The target is a 4Fe-4S ferredoxin from the TACK group.

Target sequence: MIASGKALLTQRIKVSRGEIHIIDERCKQCRLCIELCPKEVLQESEKVNEKGYHLPEVIEKPEEGKICVACGICEIACPEYAIWVKEKKKNHQNGEINGKSSSNR

Starting minibinder sequence: PHYSLEELMRMFVELLKNFAKGKMSAKTFIYGIKDVLLKAKQSDISYYYKLLYLIKRVLPELKKFGKISEKKVKEVEKAIEEIEKNQ

Structure prediction before any mutation:
């Protein structure tokens, strides 16, 4: 709550608009998704898949504007189709289950 | 020679980094992009279309975050449009 003096509690932090999903076994550690992310929300992690490749991980820093905007660049760039982005549901939509199961792009 | 998709993507990313840093004119960047697209087409036509789509998705983000003049970005956008018209 950095802006506590202005009572901007719910608006002080931008909310991510995309869920980044990684298919661990497909990743070959090329790092293209990390290098191309315009919001810099991806980094190499210590987690490895069964083939010994380090997986990307999502690290968001809303105070620095580093949040996923569901642009899909990481998905397009991956030569192994190991990463994809799902647009987040709206918080006040009726049928939360519907938002989770029917999110399409 | 035939290139893998990863090799082609790497070539593209290096061009993009140099362009975004201001080390490269729009003309040089466009030439480099055309060269990568030609290599992609010679290797696998699906690579050509994937790279072309990727370039188009990245360009608007360069205007937002890059230290690149709008004029340079518009030159690249026009060149991409010309490439698409001549497919």
């Amino acid at each position: 709550m950095i802006a506590s003096g202005k009572a901007l509690l719910t608006q002080r932090i931008k909310v991510s608009r995309g869920e980044i999903h990684i298919i661990d076994e497909r990743c070959k550690q090329c790092r293209l998704c990390i290098e191309l992310c315009p919001k810099e929300v991806l980094q190499e992690s210590e987690k490895v898949n069964e083939k010994g490749y380090h997986l990307p991980e999502v690290i968001e820093k809303p105070e620095e504007g580093k949040i996923c905007v569901a642009c899909g660049i990481c998905e397009i760039a991956c030569p192994e189709y190991a990463i994809w982005v799902k647009e987040k549901k709206k918080n006040h939509q009726n049928g939360e289950i519907n938002g989770k199961s029917s999110s399409n792009r | 020679p035939h290139y893998s998709l990863e090799e082609l993507m790497r070539m593209f990313v290096e061009l993009l980094k140099n362009f975004a840093k201001g080390k490269m004119s729009a003309k040089t960047f466009i030439y480099g992009i055309k060269d990568v697209l030609l290599k992609a087409k010679q290797s696998d036509i699906s690579y050509y279309y994937k790279l072309l789509y990727l370039i188009k998705r990245v360009l608007p983000e360069l205007k937002k975050f890059g230290k690149i003049s709008e004029k340079k970005v518009k030159e690249v956008e026009k060149a991409i449009e010309e490439i698409e018209k001549n497919q």

All structures are predictions, and each substitution's effect on binding is likewise computed rather than measured.

## Variant 1

Glu6→Asp shortens a side chain in binder helix 1 that rests against target Pro79. The modelled interaction gets weaker, so the starting design remains the baseline. The variant cannot be placed reliably on the target, leaving its contacts unknown. Aspartate keeps the charge, which suggests that lost reach is the problem.

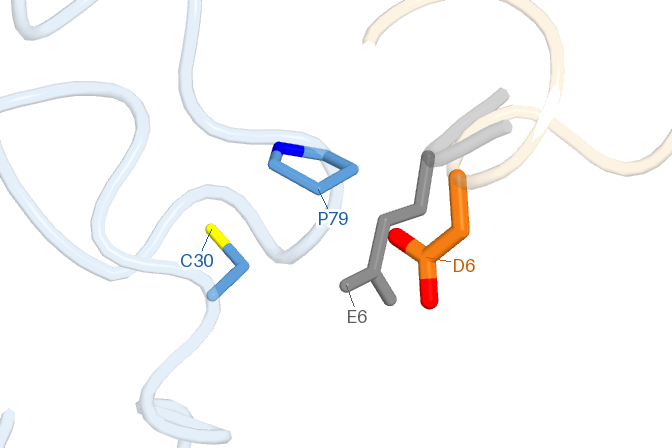
Glu6→Asp overlaid on the baseline pose, with the old side chain gray, the new one orange, and target Cys30 and Pro79 blue. Throughout, dashed lines are the polar contacts of just the one model drawn; some don't hold up in repeat predictions, and the text doesn't count them.

## Variant 2

Lys17→Tyr/Leu54→Gln/Glu61→Asp alters binder helices 1 and 3. Lys17 forms a salt bridge with target Glu35, Leu54 lies against target Ile76 and Ala77, and Glu61 meets target Pro38. The combination is computed to be highly unfavorable and is dropped. No dependable binding geometry emerges. Removing a charge pair and making a hydrophobic contact polar are both plausible causes.

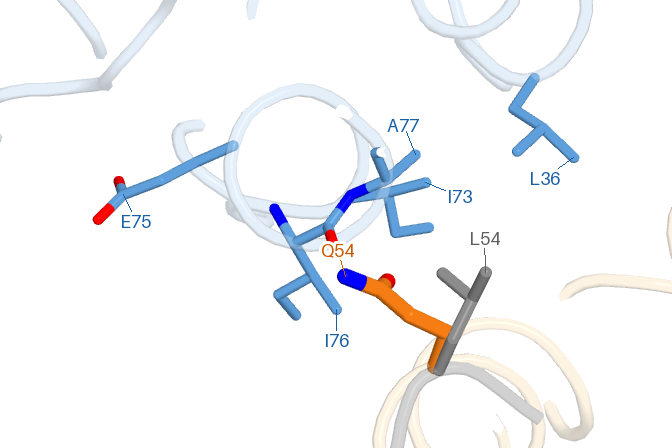
Leu54→Gln overlaid on the baseline pose, near target Leu36, Ile73, Ile76 and Ala77.

## Variant 3

In Arg57→Lys/Lys64→Leu, both sites belong to binder helix 3. Arg57 touches target Ile76 and hydrogen-bonds to the backbone of target Cys71, while Lys64 has no consistent partner. The modelled interaction gets stronger, and this variant becomes the baseline. Lys57 retains the Ile76 contact without the hydrogen bond, and Leu64 grazes target Pro38 and Lys39. Removing a positive charge near Lys39 may help, although the two substitutions are not tested separately.

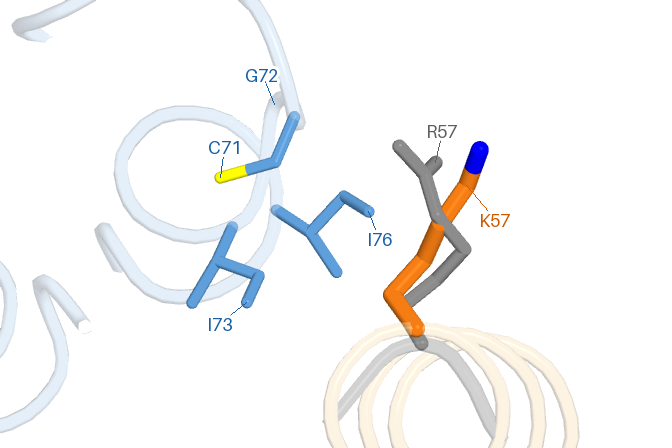
Arg57→Lys beside target Cys71, Gly72, Ile73 and Ile76.

## Variant 4

Phe12→Lys/Tyr53→Gln/Lys57→Met replaces a helix 1 residue that brushes target Leu36 and two helix 3 residues that contact target Ile76. The modelled interaction gets much weaker, and the baseline stands. The complex is too uncertain to assign new contacts. One possibility is that lysine at position 12 puts a charge where the binder needs nonpolar packing.

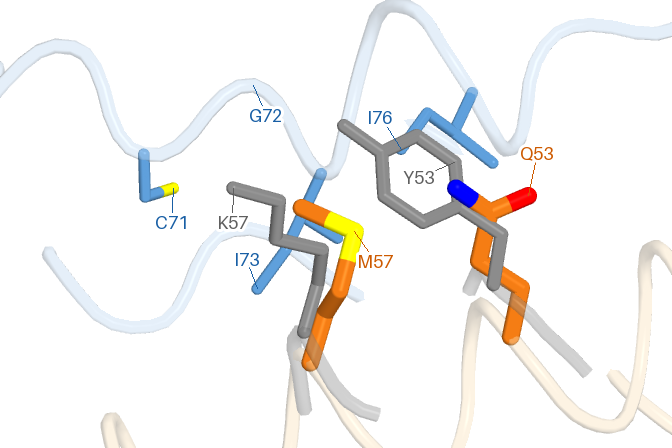
Lys57→Met and Tyr53→Gln with target Cys71, Gly72, Ile73 and Ile76.

## Variant 5

Leu5→Thr changes a helix 1 residue in only marginal contact with target Pro79. This substitution is computed to be strongly unfavorable and is not kept. The binder's placement becomes unreliable, which so slight a contact hardly explains. Threonine is polar, branched at the β-carbon and less suited to helices, so it may unsettle the start of helix 1.

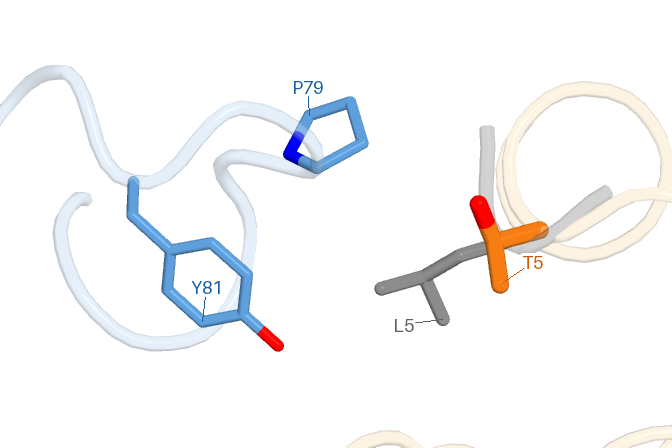
Leu5→Thr overlaid on the baseline pose, next to target Pro79 and Tyr81.

## Variant 6

Met9→Lys/Glu61→Tyr/Lys67→Leu spans three parts of the binder. Met9 in helix 1 contacts target Leu32 and Ala77, Glu61 in helix 3 contacts target Pro38 and Ile73, and loop residue Lys67 makes no lasting contact. The set is computed to be favorable, and all three substitutions enter the baseline.

Lys9 preserves methionine's contacts and adds hydrogen bonds to the backbone of target Ile76 and Ala77. Tyr61 covers target Pro38, Cys71 and Ile73, Leu67 remains unengaged, and binder Leu54 now reaches target Leu36. The gain could come from the broader aromatic surface, the new hydrogen bonds, or both.

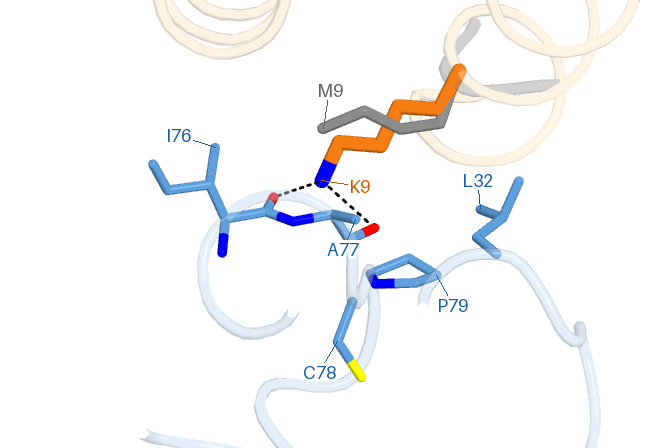
Met9→Lys among target Leu32, Ile76, Ala77, Cys78 and Pro79.

## Variant 7

Lys63→Tyr affects a helix 3 position with no regular partner on the target. The result is a much weaker modelled interaction, so Lys63 stays. Tyr63 does not engage the target either. Elsewhere, binder Glu6, Lys50 and Tyr61 gain contacts with target Cys30, Tyr81 and Ile13, respectively, while binder Leu64 leaves target Pro38. These shifts do not account for the loss.

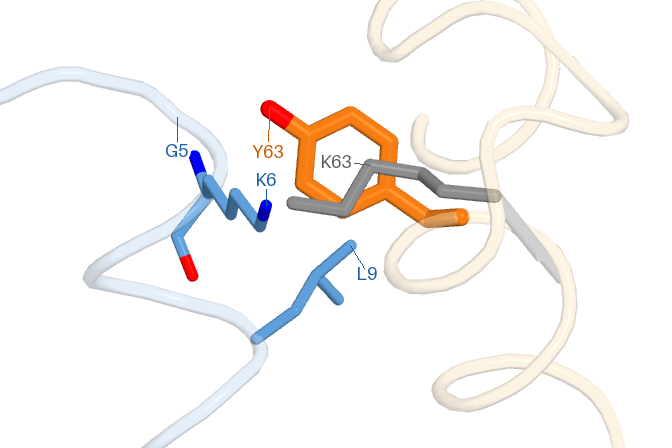
Lys63→Tyr with target Gly5, Lys6 and Leu9, the earlier binder superimposed on the new pose.

## Variant 8

Leu62→Tyr places an aromatic ring at another helix 3 site lacking persistent target contact. The modelled interaction strengthens, and Tyr62 joins the baseline. It lies against target Pro38 and hydrogen-bonds to the backbone of target Leu36. Binder Tyr61 and Leu64 give up Pro38, while binder Glu6 reaches target Cys30, Arg10 meets target Leu32, and Lys57 bonds to the target Cys71 backbone. Tyrosine probably spans a gap that leucine cannot, offering a ring to the proline and a hydroxyl to the main chain.

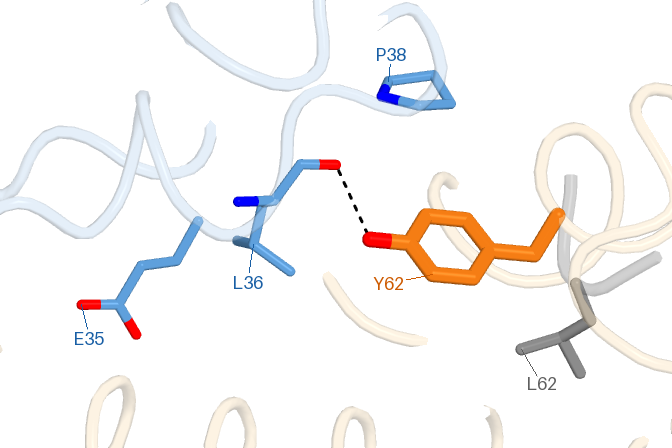
Leu62→Tyr with target Glu35, Leu36 and Pro38, the earlier binder superimposed on the new pose.

## Variant 9

Glu6→Val/Arg10→Ser/Leu54→Ile changes three interface residues. Glu6 touches target Cys30 and Pro79, near the like-charged Glu80. Arg10 engages the target through a hydrogen bond to the Cys30 backbone, contact with Leu32 and a salt bridge with Glu35. Leu54 sits against target Leu36, Ile76 and Ala77.

Together the substitutions are computed to be very unfavorable, and none is retained. Val6 and Ser10 hold no stable contacts, Ile54 only skims Ile76 and Ala77, and binder Tyr61 loses a hydrogen bond to the target Lys14 backbone. Shorter or differently branched side chains appear to loosen both helices' hold.

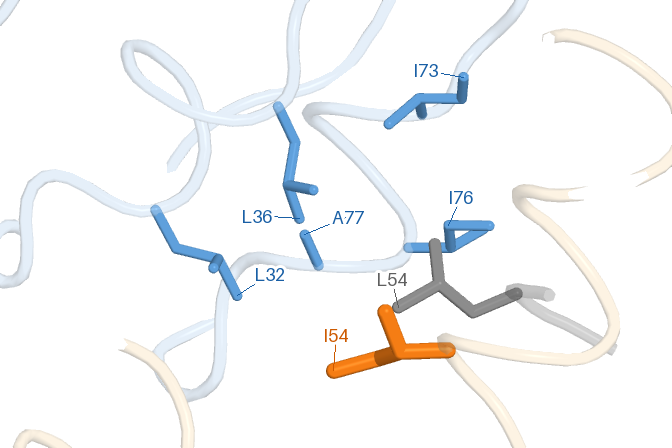
Leu54→Ile facing target Leu32, Leu36, Ile73, Ile76 and Ala77.

## Variant 10

Glu6→Leu removes the charge from the residue touching target Cys30 and Pro79. The modelled interaction is essentially unchanged, and the baseline keeps Glu6. Leu6 contacts target Cys30 and Leu32, while binder Arg10 loses its Leu32 contact. Given the aspartate result, sufficient length seems to matter more here than negative charge.

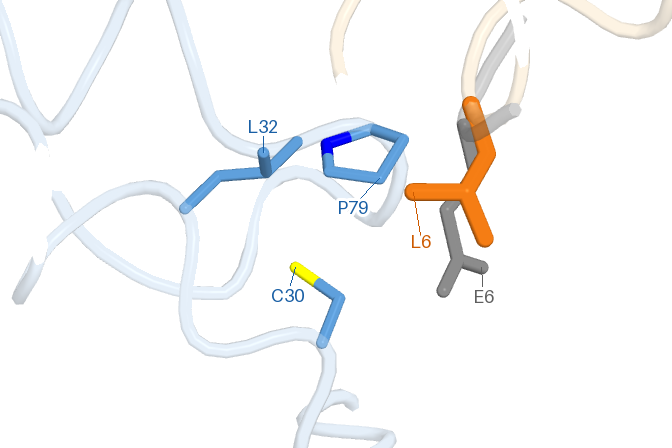
Glu6→Leu beside target Cys30, Leu32 and Pro79.

## Variant 11

Lys9→Leu/Lys50→Trp replaces two binder lysines. Lys9 contacts target Leu32 and Ala77 and bonds to the backbone of target Ile76 and Ala77, whereas Lys50 in helix 3 just reaches target Tyr81. The pair is computed to be roughly neutral and is not adopted.

Leu9 rests on target Leu32 and Pro79, and Trp50 meets Tyr81 and hydrogen-bonds to the Ile76 backbone. Binder Leu54 loses target Leu36 and Ala77, and Lys57 loses its bond to target Cys71. Gains and losses may simply cancel.

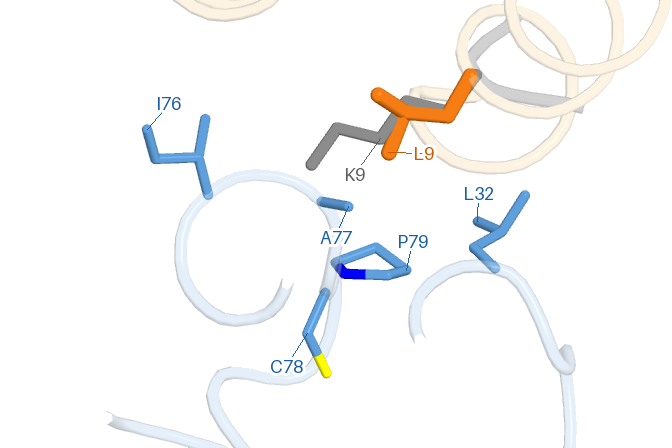
Lys9→Leu among target Leu32, Ile76, Ala77, Cys78 and Pro79.

## Variant 12

Tyr53→Leu/Lys57→Glu alters two helix 3 residues that lean on target Ile76, with Lys57 also bonded to the target Cys71 backbone. The modelled interaction holds about level, leaving the baseline as it is. Both new residues still touch Ile76, and Glu57 trades the hydrogen bond for contact with target Ile73. Tolerance of the charge reversal suggests that position 57 contributes mainly through the nonpolar part of its side chain.

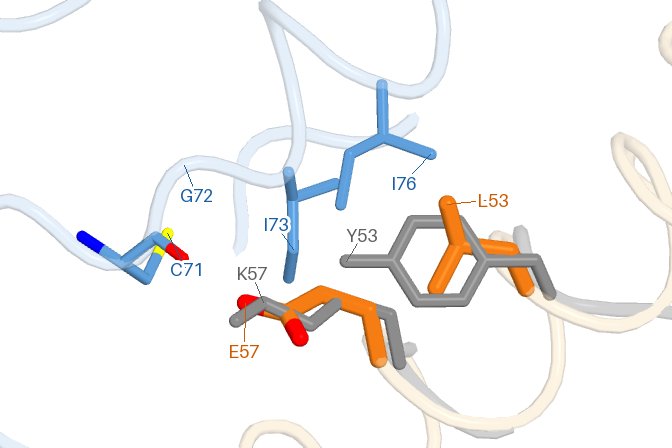
Lys57→Glu and Tyr53→Leu with target Cys71, Gly72, Ile73 and Ile76.

## Variant 13

Lys57→Tyr/Val58→Gln/Leu67→Arg involves helix 3 and the following loop. Lys57 engages target Cys71 and Ile76, Val58 touches target Ile73, and Leu67 now lies against target Pro38. The modelled interaction weakens sharply, and the variant is discarded.

Tyr57, Gln58 and Arg67 hydrogen-bond to the target backbone at Cys71, Leu36 and Pro38, respectively, and Arg67 forms a salt bridge with target Glu40. However, binder Leu54 loses target Leu36 and Ala77, and Tyr61 loses its bond to target Lys14. The contacts give no clear explanation, though burying polar glutamine between target Leu36 and Ile73 may cost more than the new bonds repay.

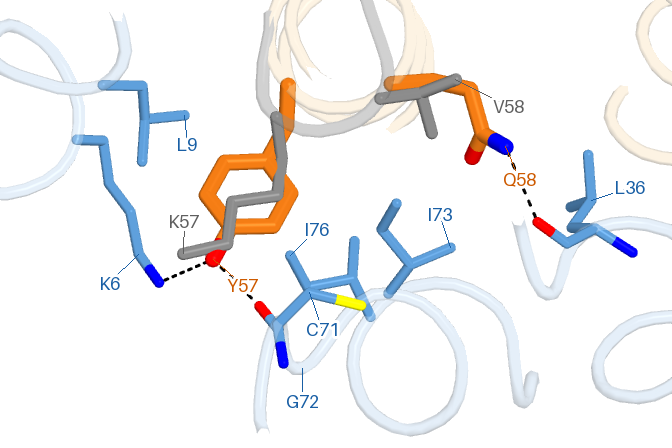
Lys57→Tyr and Val58→Gln with target residues including Leu36, Cys71, Ile73 and Ile76.

## Variant 14

Lys50→Leu/Leu54→Trp/Leu64→Ile lies wholly within helix 3. Leu54 contacts target Leu36, Ile76 and Ala77, while Lys50 grazes target Tyr81 and Leu64 brushes target Ile13 and Val15. This combination is computed to be markedly unfavorable and is set aside. Trp54 reaches the same partners as leucine, but Leu50 and Ile64 are disengaged, and binder Tyr61 loses its bond to target Lys14. The bulky indole may prop the surfaces apart, although its effect is not isolated.

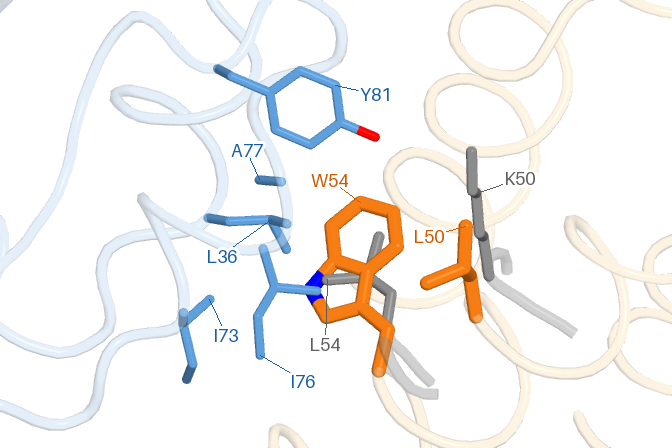
Leu54→Trp and Lys50→Leu facing target Leu36, Ile73, Ile76, Ala77 and Tyr81.

## Variant 15

Pro60→Leu replaces a helix 3 proline that touches target Ile13. Little changes in the strength of the modelled interaction, and Pro60 is kept. Leu60 finds no steady partner, and the hydrogen bonds from binder Lys57 and Tyr61 to the target backbone disappear. Either these contacts contribute little, or leucine's greater helix preference offsets their loss.

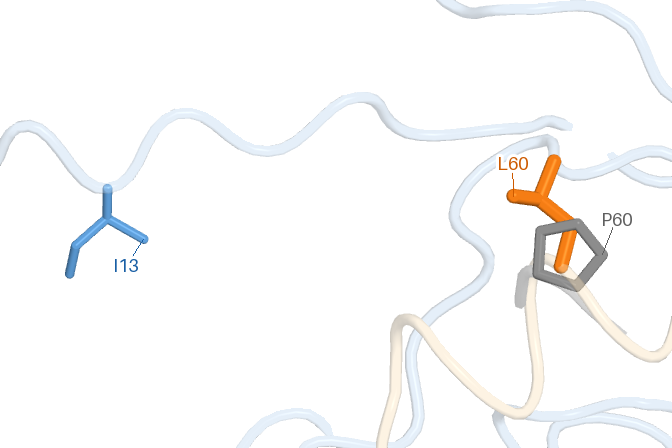
Pro60→Leu next to target Ile13.

## Variant 16

In Lys50→Glu/Tyr61→Trp, the original lysine lightly touches target Tyr81, and the tyrosine contacts target Ile13, Cys71 and Ile73 while bonding to the target Lys14 backbone. The computed effect on binding is about neutral, so the baseline carries on.

Glu50 lies against Tyr81 and hydrogen-bonds to it. Trp61 lacks the Lys14 bond but extends the ring's contacts to target Val15 and Val69, and binder Lys57 exchanges its bond to target Cys71 for contact with Ile73. This hydrophobic patch seems to accept either aromatic residue.

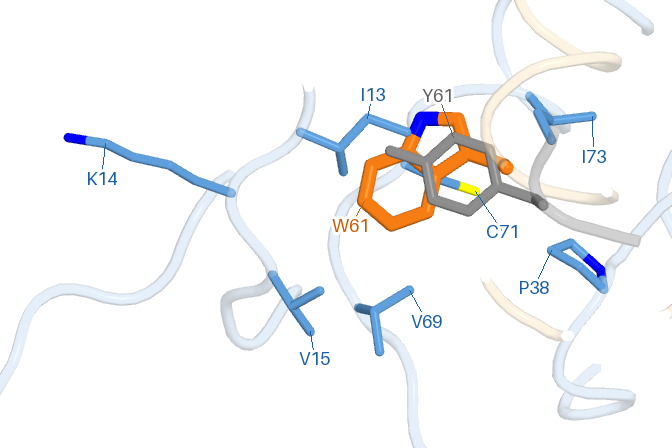
Tyr61→Trp among target Ile13, Lys14, Val15, Pro38, Val69, Cys71 and Ile73.

## Variant 17

Tyr53→Glu swaps a helix 3 ring resting on target Ile76 for an acidic side chain. The modelled interaction stays much the same, and the baseline retains Tyr53. Glu53 still touches Ile76, and binder Lys57 gains contact with target Ile73. Glutamate's methylene groups probably supply enough nonpolar surface here.

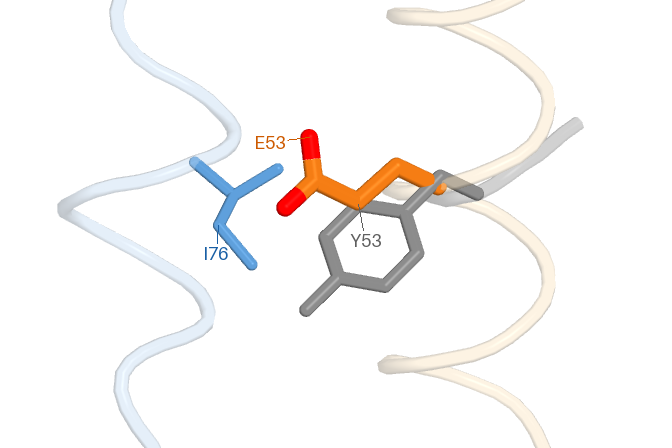
Tyr53→Glu beside target Ile76.

## Best design and predicted preferences

The best design is variant 8, which carries Met9→Lys/Arg57→Lys/Glu61→Tyr/Leu62→Tyr/Lys64→Leu/Lys67→Leu. Its modelled interaction is much stronger than that of the starting design, and its interface is predicted with confidence.

Final sequence: PHYSLEELKRMFVELLKNFAKGKMSAKTFIYGIKDVLLKAKQSDISYYYKLLYLIKKVLPYYKLFGLISEKKVKEVEKAIEEIEKNQ

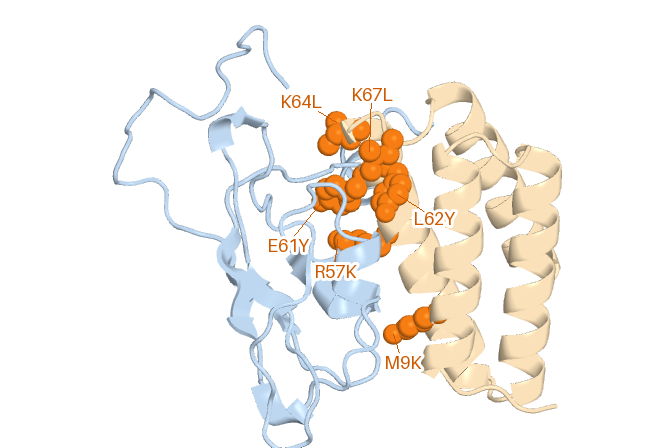
The final complex, with the target pale blue, the binder pale orange, and side chains that differ from the start as orange spheres.

The predictions favor a binder that covers the target's hydrophobic surface with helices 1 and 3 and hydrogen-bonds to nearby backbone. The clearest gain is tyrosine at binder position 62, against target Pro38 and the Leu36 backbone. Position 61 suits a large aromatic over target Ile13, Cys71 and Ile73. Leucine appears preferred at 54, against target Leu36, Ile76 and Ala77, and valine at 58, against target Ile73, although both are replaced only in combinations. Binder Phe65 and Leu67 add nonpolar cover around target Pro38.

On helix 1, the favored designs keep Arg10 and Lys17 paired with target Glu35, Val13 against target Leu32 and Leu36, and Leu5 and Phe12 in place. Position 6 accepts glutamate or leucine, and position 9 suits a side chain with enough aliphatic length to meet target Leu32. Binder positions 50, 53, 57 and 60 tolerate some variation.

The predictions argue against aspartate at binder position 6, threonine at 5 and tyrosine at 63, each unfavorable on its own. Less directly, they discourage removing the partners of target Glu35, introducing polarity at binder positions 12, 54 or 58, and changing the shape of Leu54.